Biochemist: The target is an Arm DNA-binding domain-containing protein from Aeromonadaceae: MGSIRSREGKLFFDFHYQMIRCREQTLLKDTKLNRCKLEKIMGEIDGAIRLGRFIYRDYFPNSKRCAQFDQCDVATQQLIASQPESPSLISNMCHRRCKNDPLTPE

The starting nanobody, numbered sequentially rather than by an antibody scheme, is: QVQLVESGGGLVQSGDSLRLSCTASGRTLKLYREGWYRQAPGKRRELVADIDYEGNTNYADSVKGRFTISRDNTKDTVYLQMNSLKPEDTAVYYCNAEHLITGLDYWGKGTQVTVSS

In silico complex, binder last:
Amino acid sequence: MGSIRSREGKLFFDFHYQMIRCREQTLLKDTKLNRCKLEKIMGEIDGAIRLGRFIYRDYFPNSKRCAQFDQCDVATQQLIASQPESPSLISNMCHRRCKNDPLTPE
Amino acid sequence: QVQLVESGGGLVQSGDSLRLSCTASGRTLKLYREGWYRQAPGKRRELVADIDYEGNTNYADSVKGRFTISRDNTKDTVYLQMNSLKPEDTAVYYCNAEHLITGLDYWGKGTQVTVSS
């Protein structure tokens, strides 16, 4: 489960993807309204990760982390395009080299 | 990169209707406010309508009640339904998508709408 946190009055996403901790800074001030908006988006991201349908670049196109995940996410994107209603197959297609745990069998 | 492609412009008579479409090619756009702007010759580009990530809409006063913005996420397409067109609506109409969080945006090339008397 990811969270929305604040640094110097601005909100950022703090979550894990492919066993890597990701922090994505926004330009949004820490207000109740902005937290509500970002927590809904964080929930959408958490759900997409669970279903194997998350594409990092779709949510954070200017992030330096995009190159880190592009290889795995390209395969996910191609599978989504061919089978948009089959999220369980997508989670099975994500290759191990996109994870930082070489001993995990998946 | 993402490209926005407008269609549906043309020459029509006063009182007619037109529907503009804006389709995103390439990557699916998440978390974008999408909208329509217009620019008449010799005038500044102005907002016509936009629709945010949650579906909330906003309209320029000059088009309220006549224009409707809508979005079909299954087609990555945003529409502008323009009813009761007036000669004052004559302009190049531009599609725009702006990322909610970072402000990164994309613009289409524009489509001409001409309304004659």

Structural biologist: Every structure and binding outcome here is computed, not measured.

Biochemist: Is binding impaired by the first swap, L31Y in CDR1?

Structural biologist: The starting nanobody has no reliable placement, so its Leu31 has no assignable partners. Yes, predicted binding is impaired. The variant can't be placed either, leaving the cause unclear.

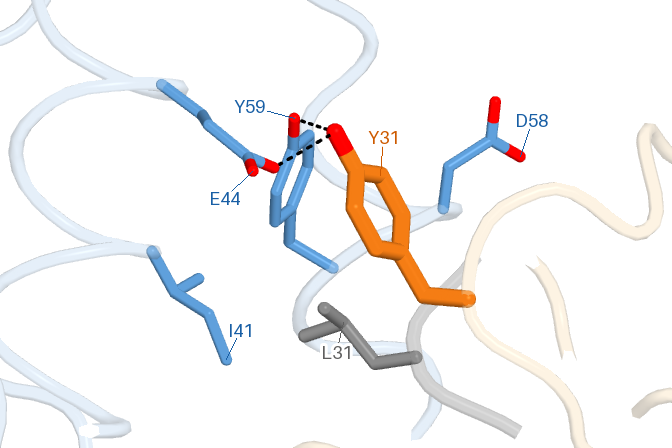
L31Y near target Ile41, Asp58 and Tyr59, with the old side chain gray, the new one orange and target residues blue. The close-ups each come from a single predicted structure, whose polar contacts are dashed; the text counts only contacts that most of the models share.

Biochemist: What does R27Y, also in CDR1, do to affinity?

Structural biologist: The arginine's partners are equally uncertain. Predicted affinity hardly moves, and the pose stays unresolved.

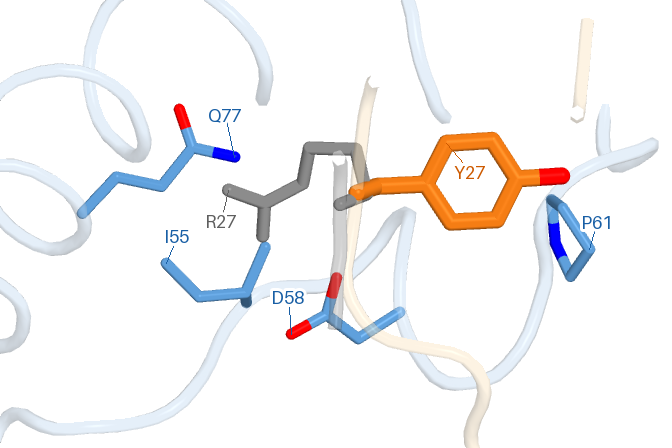
R27Y near target Ile55, Asp58 and Pro61.

Biochemist: With L100G in CDR3, does the binder become less sticky?

Structural biologist: I can't say what this leucine touches. Yes, it's predicted to be less sticky. A side chain may be useful here, though no trustworthy pose shows why.

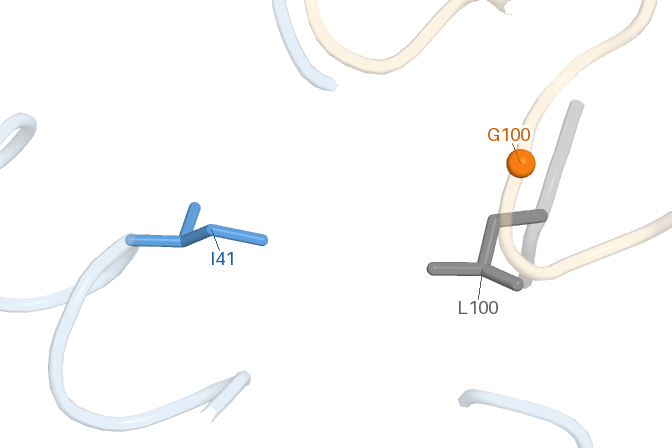
L100G near target Ile41.

Biochemist: Does L104G make a better or a worse binder?

Structural biologist: This CDR3 leucine also lacks defined partners. Predicted binding stays comparable, and the glycine makes no consistent contact. The starting design remains the incumbent, our best so far.

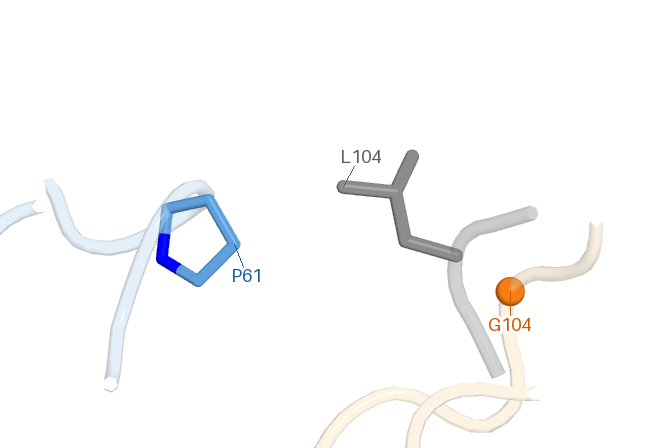
L104G near target Pro61.

Biochemist: How does L100F change binding?

Structural biologist: Binder Leu100 again has no dependable contacts to compare. The swap greatly boosts predicted binding and gives a new incumbent. The phenylalanine settles against target Leu28 and the helix residues Lys37, Leu38 and Ile41. Its broad ring probably anchors CDR3 on this largely hydrophobic patch.

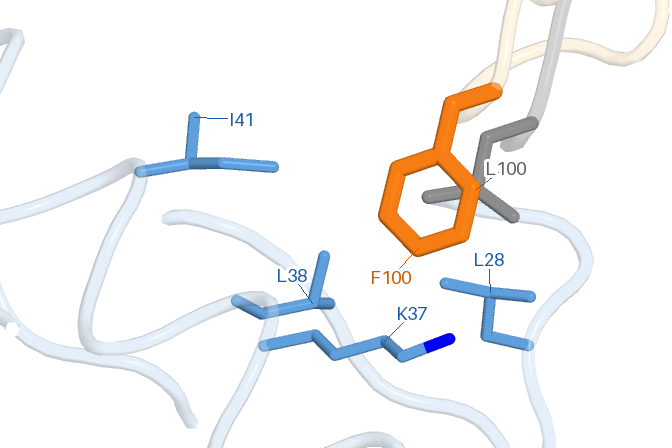
L100F with target Leu28, Lys37, Leu38 and Ile41.

Biochemist: Is binding impaired by K30L+T102Q?

Structural biologist: Beforehand, CDR1's Lys30 rests on target Asp58 and Tyr59, and CDR3's Thr102 on target Asn62. Predicted binding is enhanced, so both swaps carry forward. The leucine keeps the lysine's partners, while the glutamine adds target Phe60 and a hydrogen bond to the Asn62 backbone. Binder Leu104 now meets that asparagine too. Glutamine's longer reach may help, but this step can't apportion the credit.

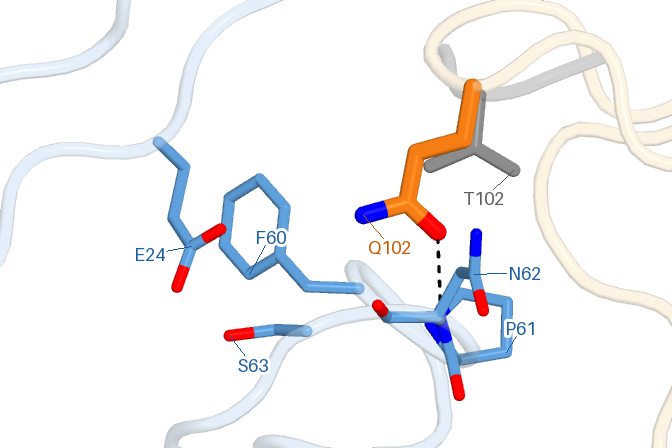
T102Q with target Phe60, Pro61 and Asn62.

Biochemist: What does L31M do to affinity?

Structural biologist: In the incumbent, Leu31 lies against target Ile41 and Tyr59. Predicted affinity falls sharply. Methionine touches the same residues, but binder Arg27 loses its salt bridge to target Asp58, and binder Ile101 its backbone hydrogen bond to target Leu27. The longer side chain may nudge both loops out of position.

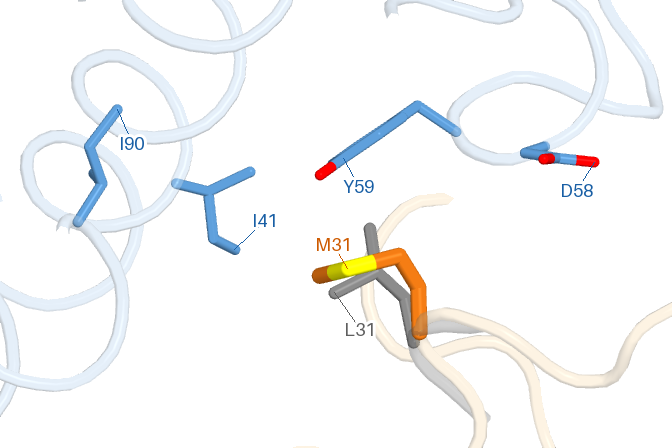
L31M with target Ile41, Asp58 and Tyr59.

Biochemist: With R27P+L31I, does the binder become less sticky?

Structural biologist: Binder Arg27 pairs with target Asp58 and lies against the like-charged Arg57, while binder Leu31 contacts target Ile41 and Tyr59. Yes, it's predicted to be far less sticky, and no reliable pose survives. Proline's rigidity or isoleucine's branching near the backbone could distort CDR1.

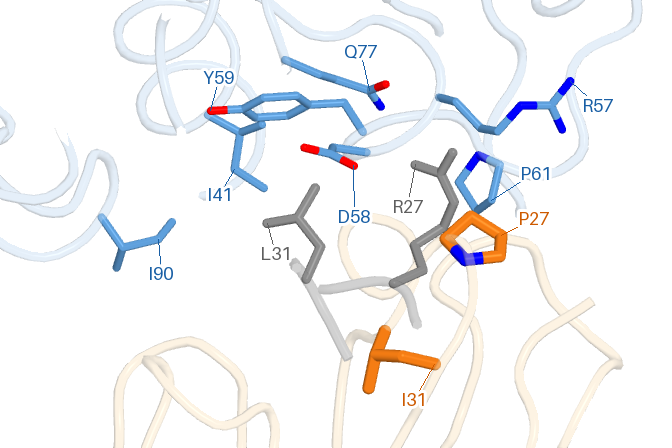
R27P+L31I laid onto the earlier design's pose, with target Ile41, Arg57, Asp58 and Tyr59.

Biochemist: Does I101V make a better or a worse binder?

Structural biologist: CDR3's Ile101 touches target Phe13 and Thr26, and hydrogen-bonds backbone to backbone with target Leu27. Predicted binding stays comparable, so the incumbent stands. Valine preserves all of that, suggesting isoleucine's extra carbon contributes little.

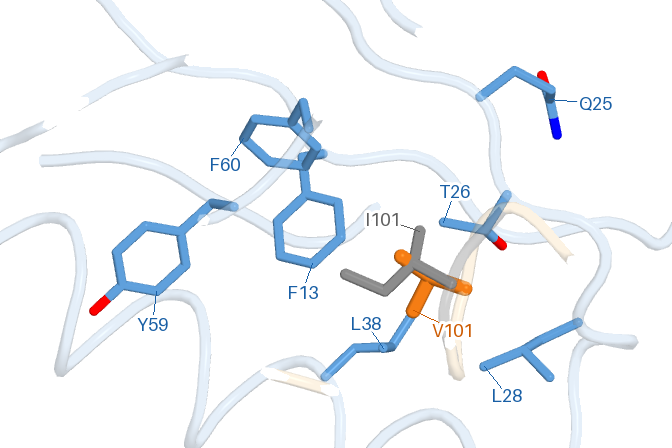
I101V with target Phe13, Thr26 and Leu28.

Biochemist: How does L31F change binding?

Structural biologist: The leucine sits on target Ile41 and Tyr59, and replacing it severely erodes predicted binding. The ring keeps those partners, and binder Glu54 gains a salt bridge to target Lys37. However, binder His99 and Ile101 lose their hydrogen bonds to the target backbone at Tyr59 and Leu27. The extra bulk probably shifts how CDR3 sits.

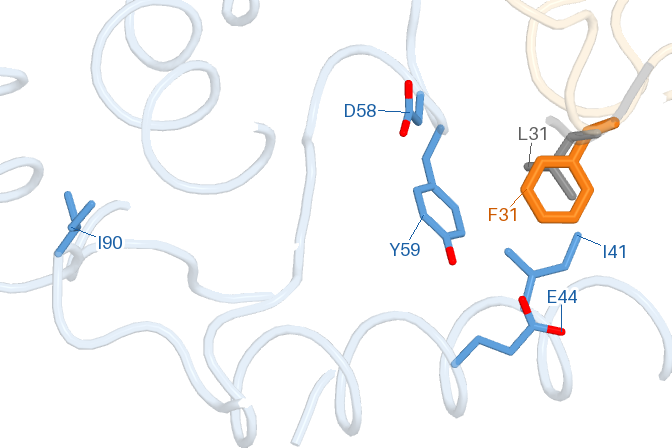
L31F with target Ile41, Glu44 and Tyr59.

Biochemist: Is binding impaired by Q102N?

Structural biologist: Binder Gln102 contacts target Phe60 and Asn62, hydrogen-bonding to the latter's backbone. No, predicted binding is preserved, and the incumbent stays. The shorter amide bonds to target Pro61's backbone instead, and binder Glu54 pairs with target Lys37, perhaps offsetting the lost packing.

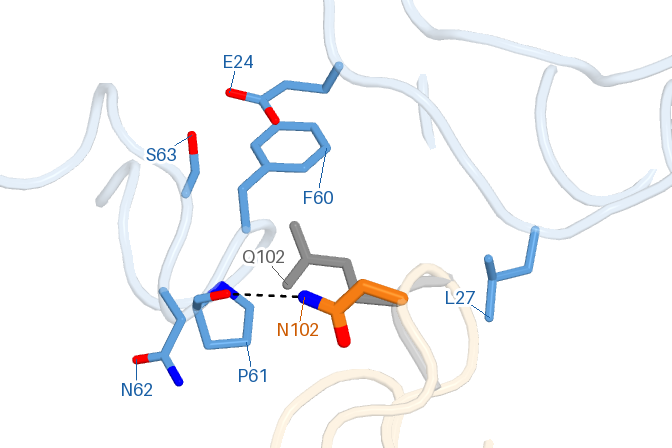
Q102N with target Phe60, Pro61 and Asn62.

Biochemist: What does Y53D in CDR2 do to affinity?

Structural biologist: The tyrosine leans on target Ile41. Predicted affinity drops steeply, even though the aspartate forms a salt bridge with target Lys37. An exposed charge pair, competing with water, probably can't repay the loss of hydrophobic cover on that helix.

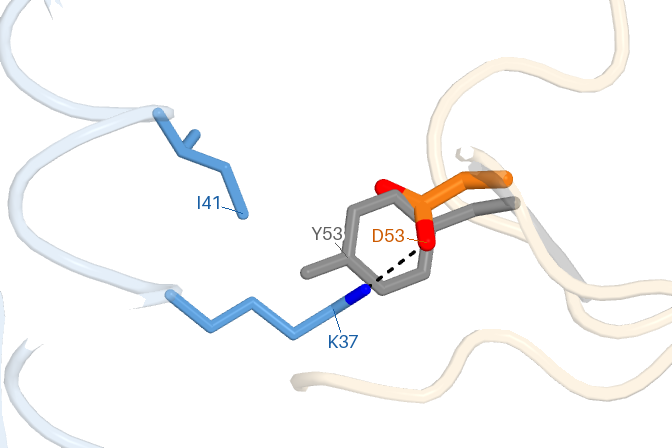
Y53D with target Lys37 and Ile41.

Biochemist: With L31E+Q102L, does the binder become less sticky?

Structural biologist: Binder Leu31 meets target Ile41 and Tyr59, and binder Gln102 meets target Phe60 and Asn62. Yes, it's modelled as much less sticky, with no convincing placement. Burying a charge at position 31 would be costly, and leucine's side chain can't hydrogen-bond at 102, so either swap could contribute.

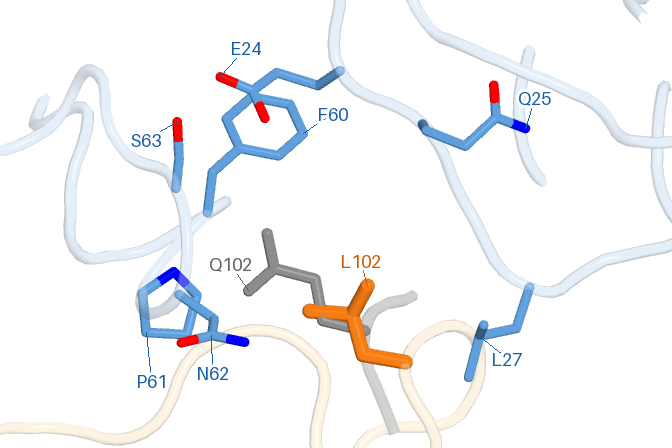
Q102L laid onto the earlier design's pose, with target Phe60, Pro61 and Asn62.

Biochemist: Does I101F make a better or a worse binder?

Structural biologist: The isoleucine touches target Phe13 and Thr26, with its backbone bonded to target Leu27. The prediction is a better binder, which becomes the incumbent. Phenylalanine retains those contacts and reaches target Leu28, Leu38 and Phe60, apparently filling hydrophobic space that isoleucine and valine leave empty. Binder Glu54 also pairs with target Lys37.

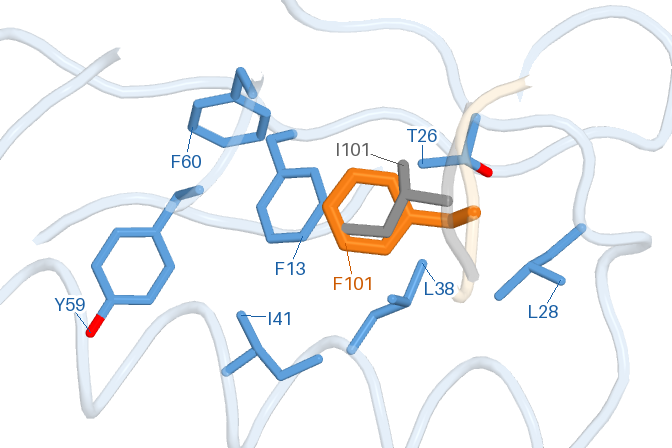
I101F with target Phe13, Thr26, Leu28, Leu38 and Phe60.

Biochemist: How does L30I+F100L change binding?

Structural biologist: Binder Leu30 now touches target Asp58, Tyr59 and Ile90, while binder Phe100 covers target Leu28, Lys37, Leu38 and Ile41. This step erodes predicted binding. The isoleucine misses target Ile90, the new leucine only grazes target Leu28 and Ile41, and binder Glu54 loses its bridge. Given L100F earlier, I suspect the missing ring, though this step doesn't isolate it.

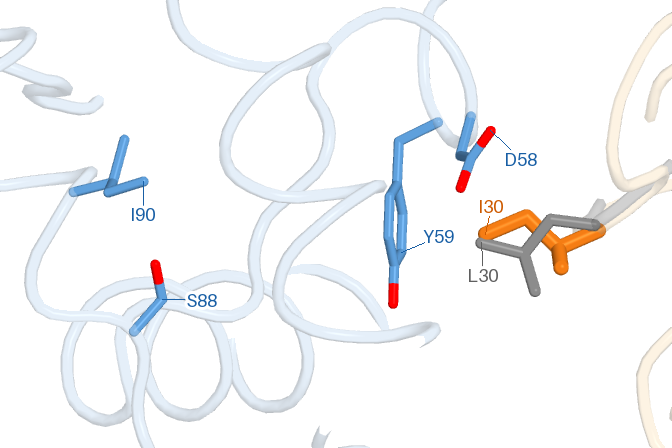
L30I with target Asp58, Tyr59 and Ile90.

Biochemist: Is binding impaired by R27V+Y53N?

Structural biologist: The arginine engages target Arg57 and Asp58, and the tyrosine target Ile41. Yes, predicted binding is impaired. Neither replacement holds a lasting contact, and binder Glu54's bridge disappears. Binder Thr28 picks up a hydrogen bond to target Asp58, apparently too little to compensate.

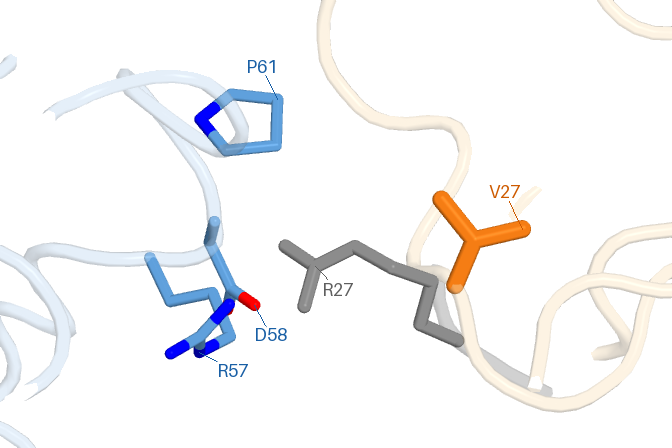
R27V with target Arg57, Asp58 and Pro61.

Biochemist: What does L30R do to affinity?

Structural biologist: The leucine rests against target Asp58, Tyr59 and Ile90. Predicted affinity is about the same, so the incumbent stays. Arginine gives up target Ile90 but hydrogen-bonds to target Tyr59, plausibly an even trade, while binder Glu54's bridge is lost.

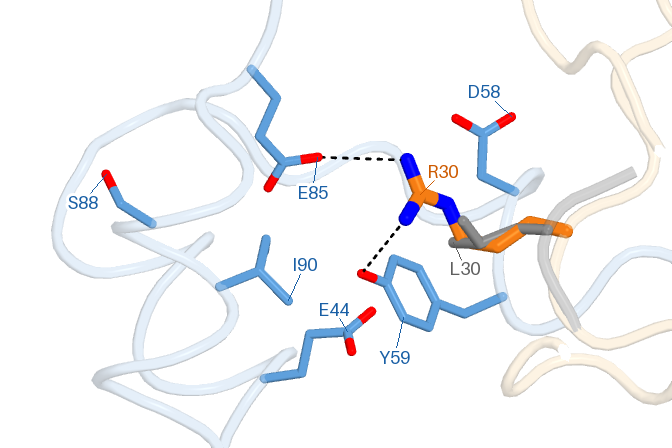
L30R with target Asp58, Tyr59 and Ile90.

Biochemist: Which design is best overall?

Structural biologist: The one carrying K30L+L100F+I101F+T102Q, with a confidently modelled interface and far better predicted binding than the start: QVQLVESGGGLVQSGDSLRLSCTASGRTLLLYREGWYRQAPGKRRELVADIDYEGNTNYADSVKGRFTISRDNTKDTVYLQMNSLKPEDTAVYYCNAEHFFQGLDYWGKGTQVTVSS

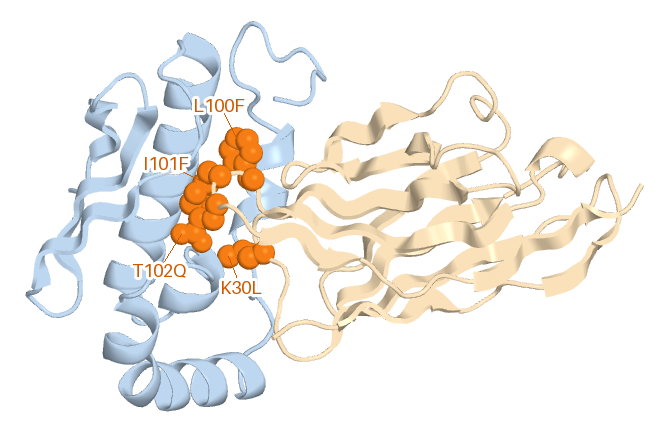
The final complex, with the target pale blue, the binder pale orange and side chains that differ from the start as orange spheres.

Biochemist: So what does this target want from a binder?

Structural biologist: The predictions favor phenylalanines at CDR3 positions 100 and 101, covering the target's hydrophobic surface around Phe13, Leu28, Leu38, Ile41 and Phe60. Alongside come hydrogen bonds to the target backbone, from binder His99, the main chain at 101, and glutamine or asparagine at 102.

Elsewhere in the binder, they favor leucine at 31 and tyrosine at 53, both against target Ile41. Position 30 accepts leucine or arginine. Binder Arg27 pairs with target Asp58, though its separate worth is uncertain, and binder Glu54's salt bridge comes and goes without consistently tracking the outcome.

They disfavor shrinking position 100, trading the ring at 53 for aspartate, and replacing binder Leu31, where even hydrophobic methionine and phenylalanine sharply weaken predicted binding.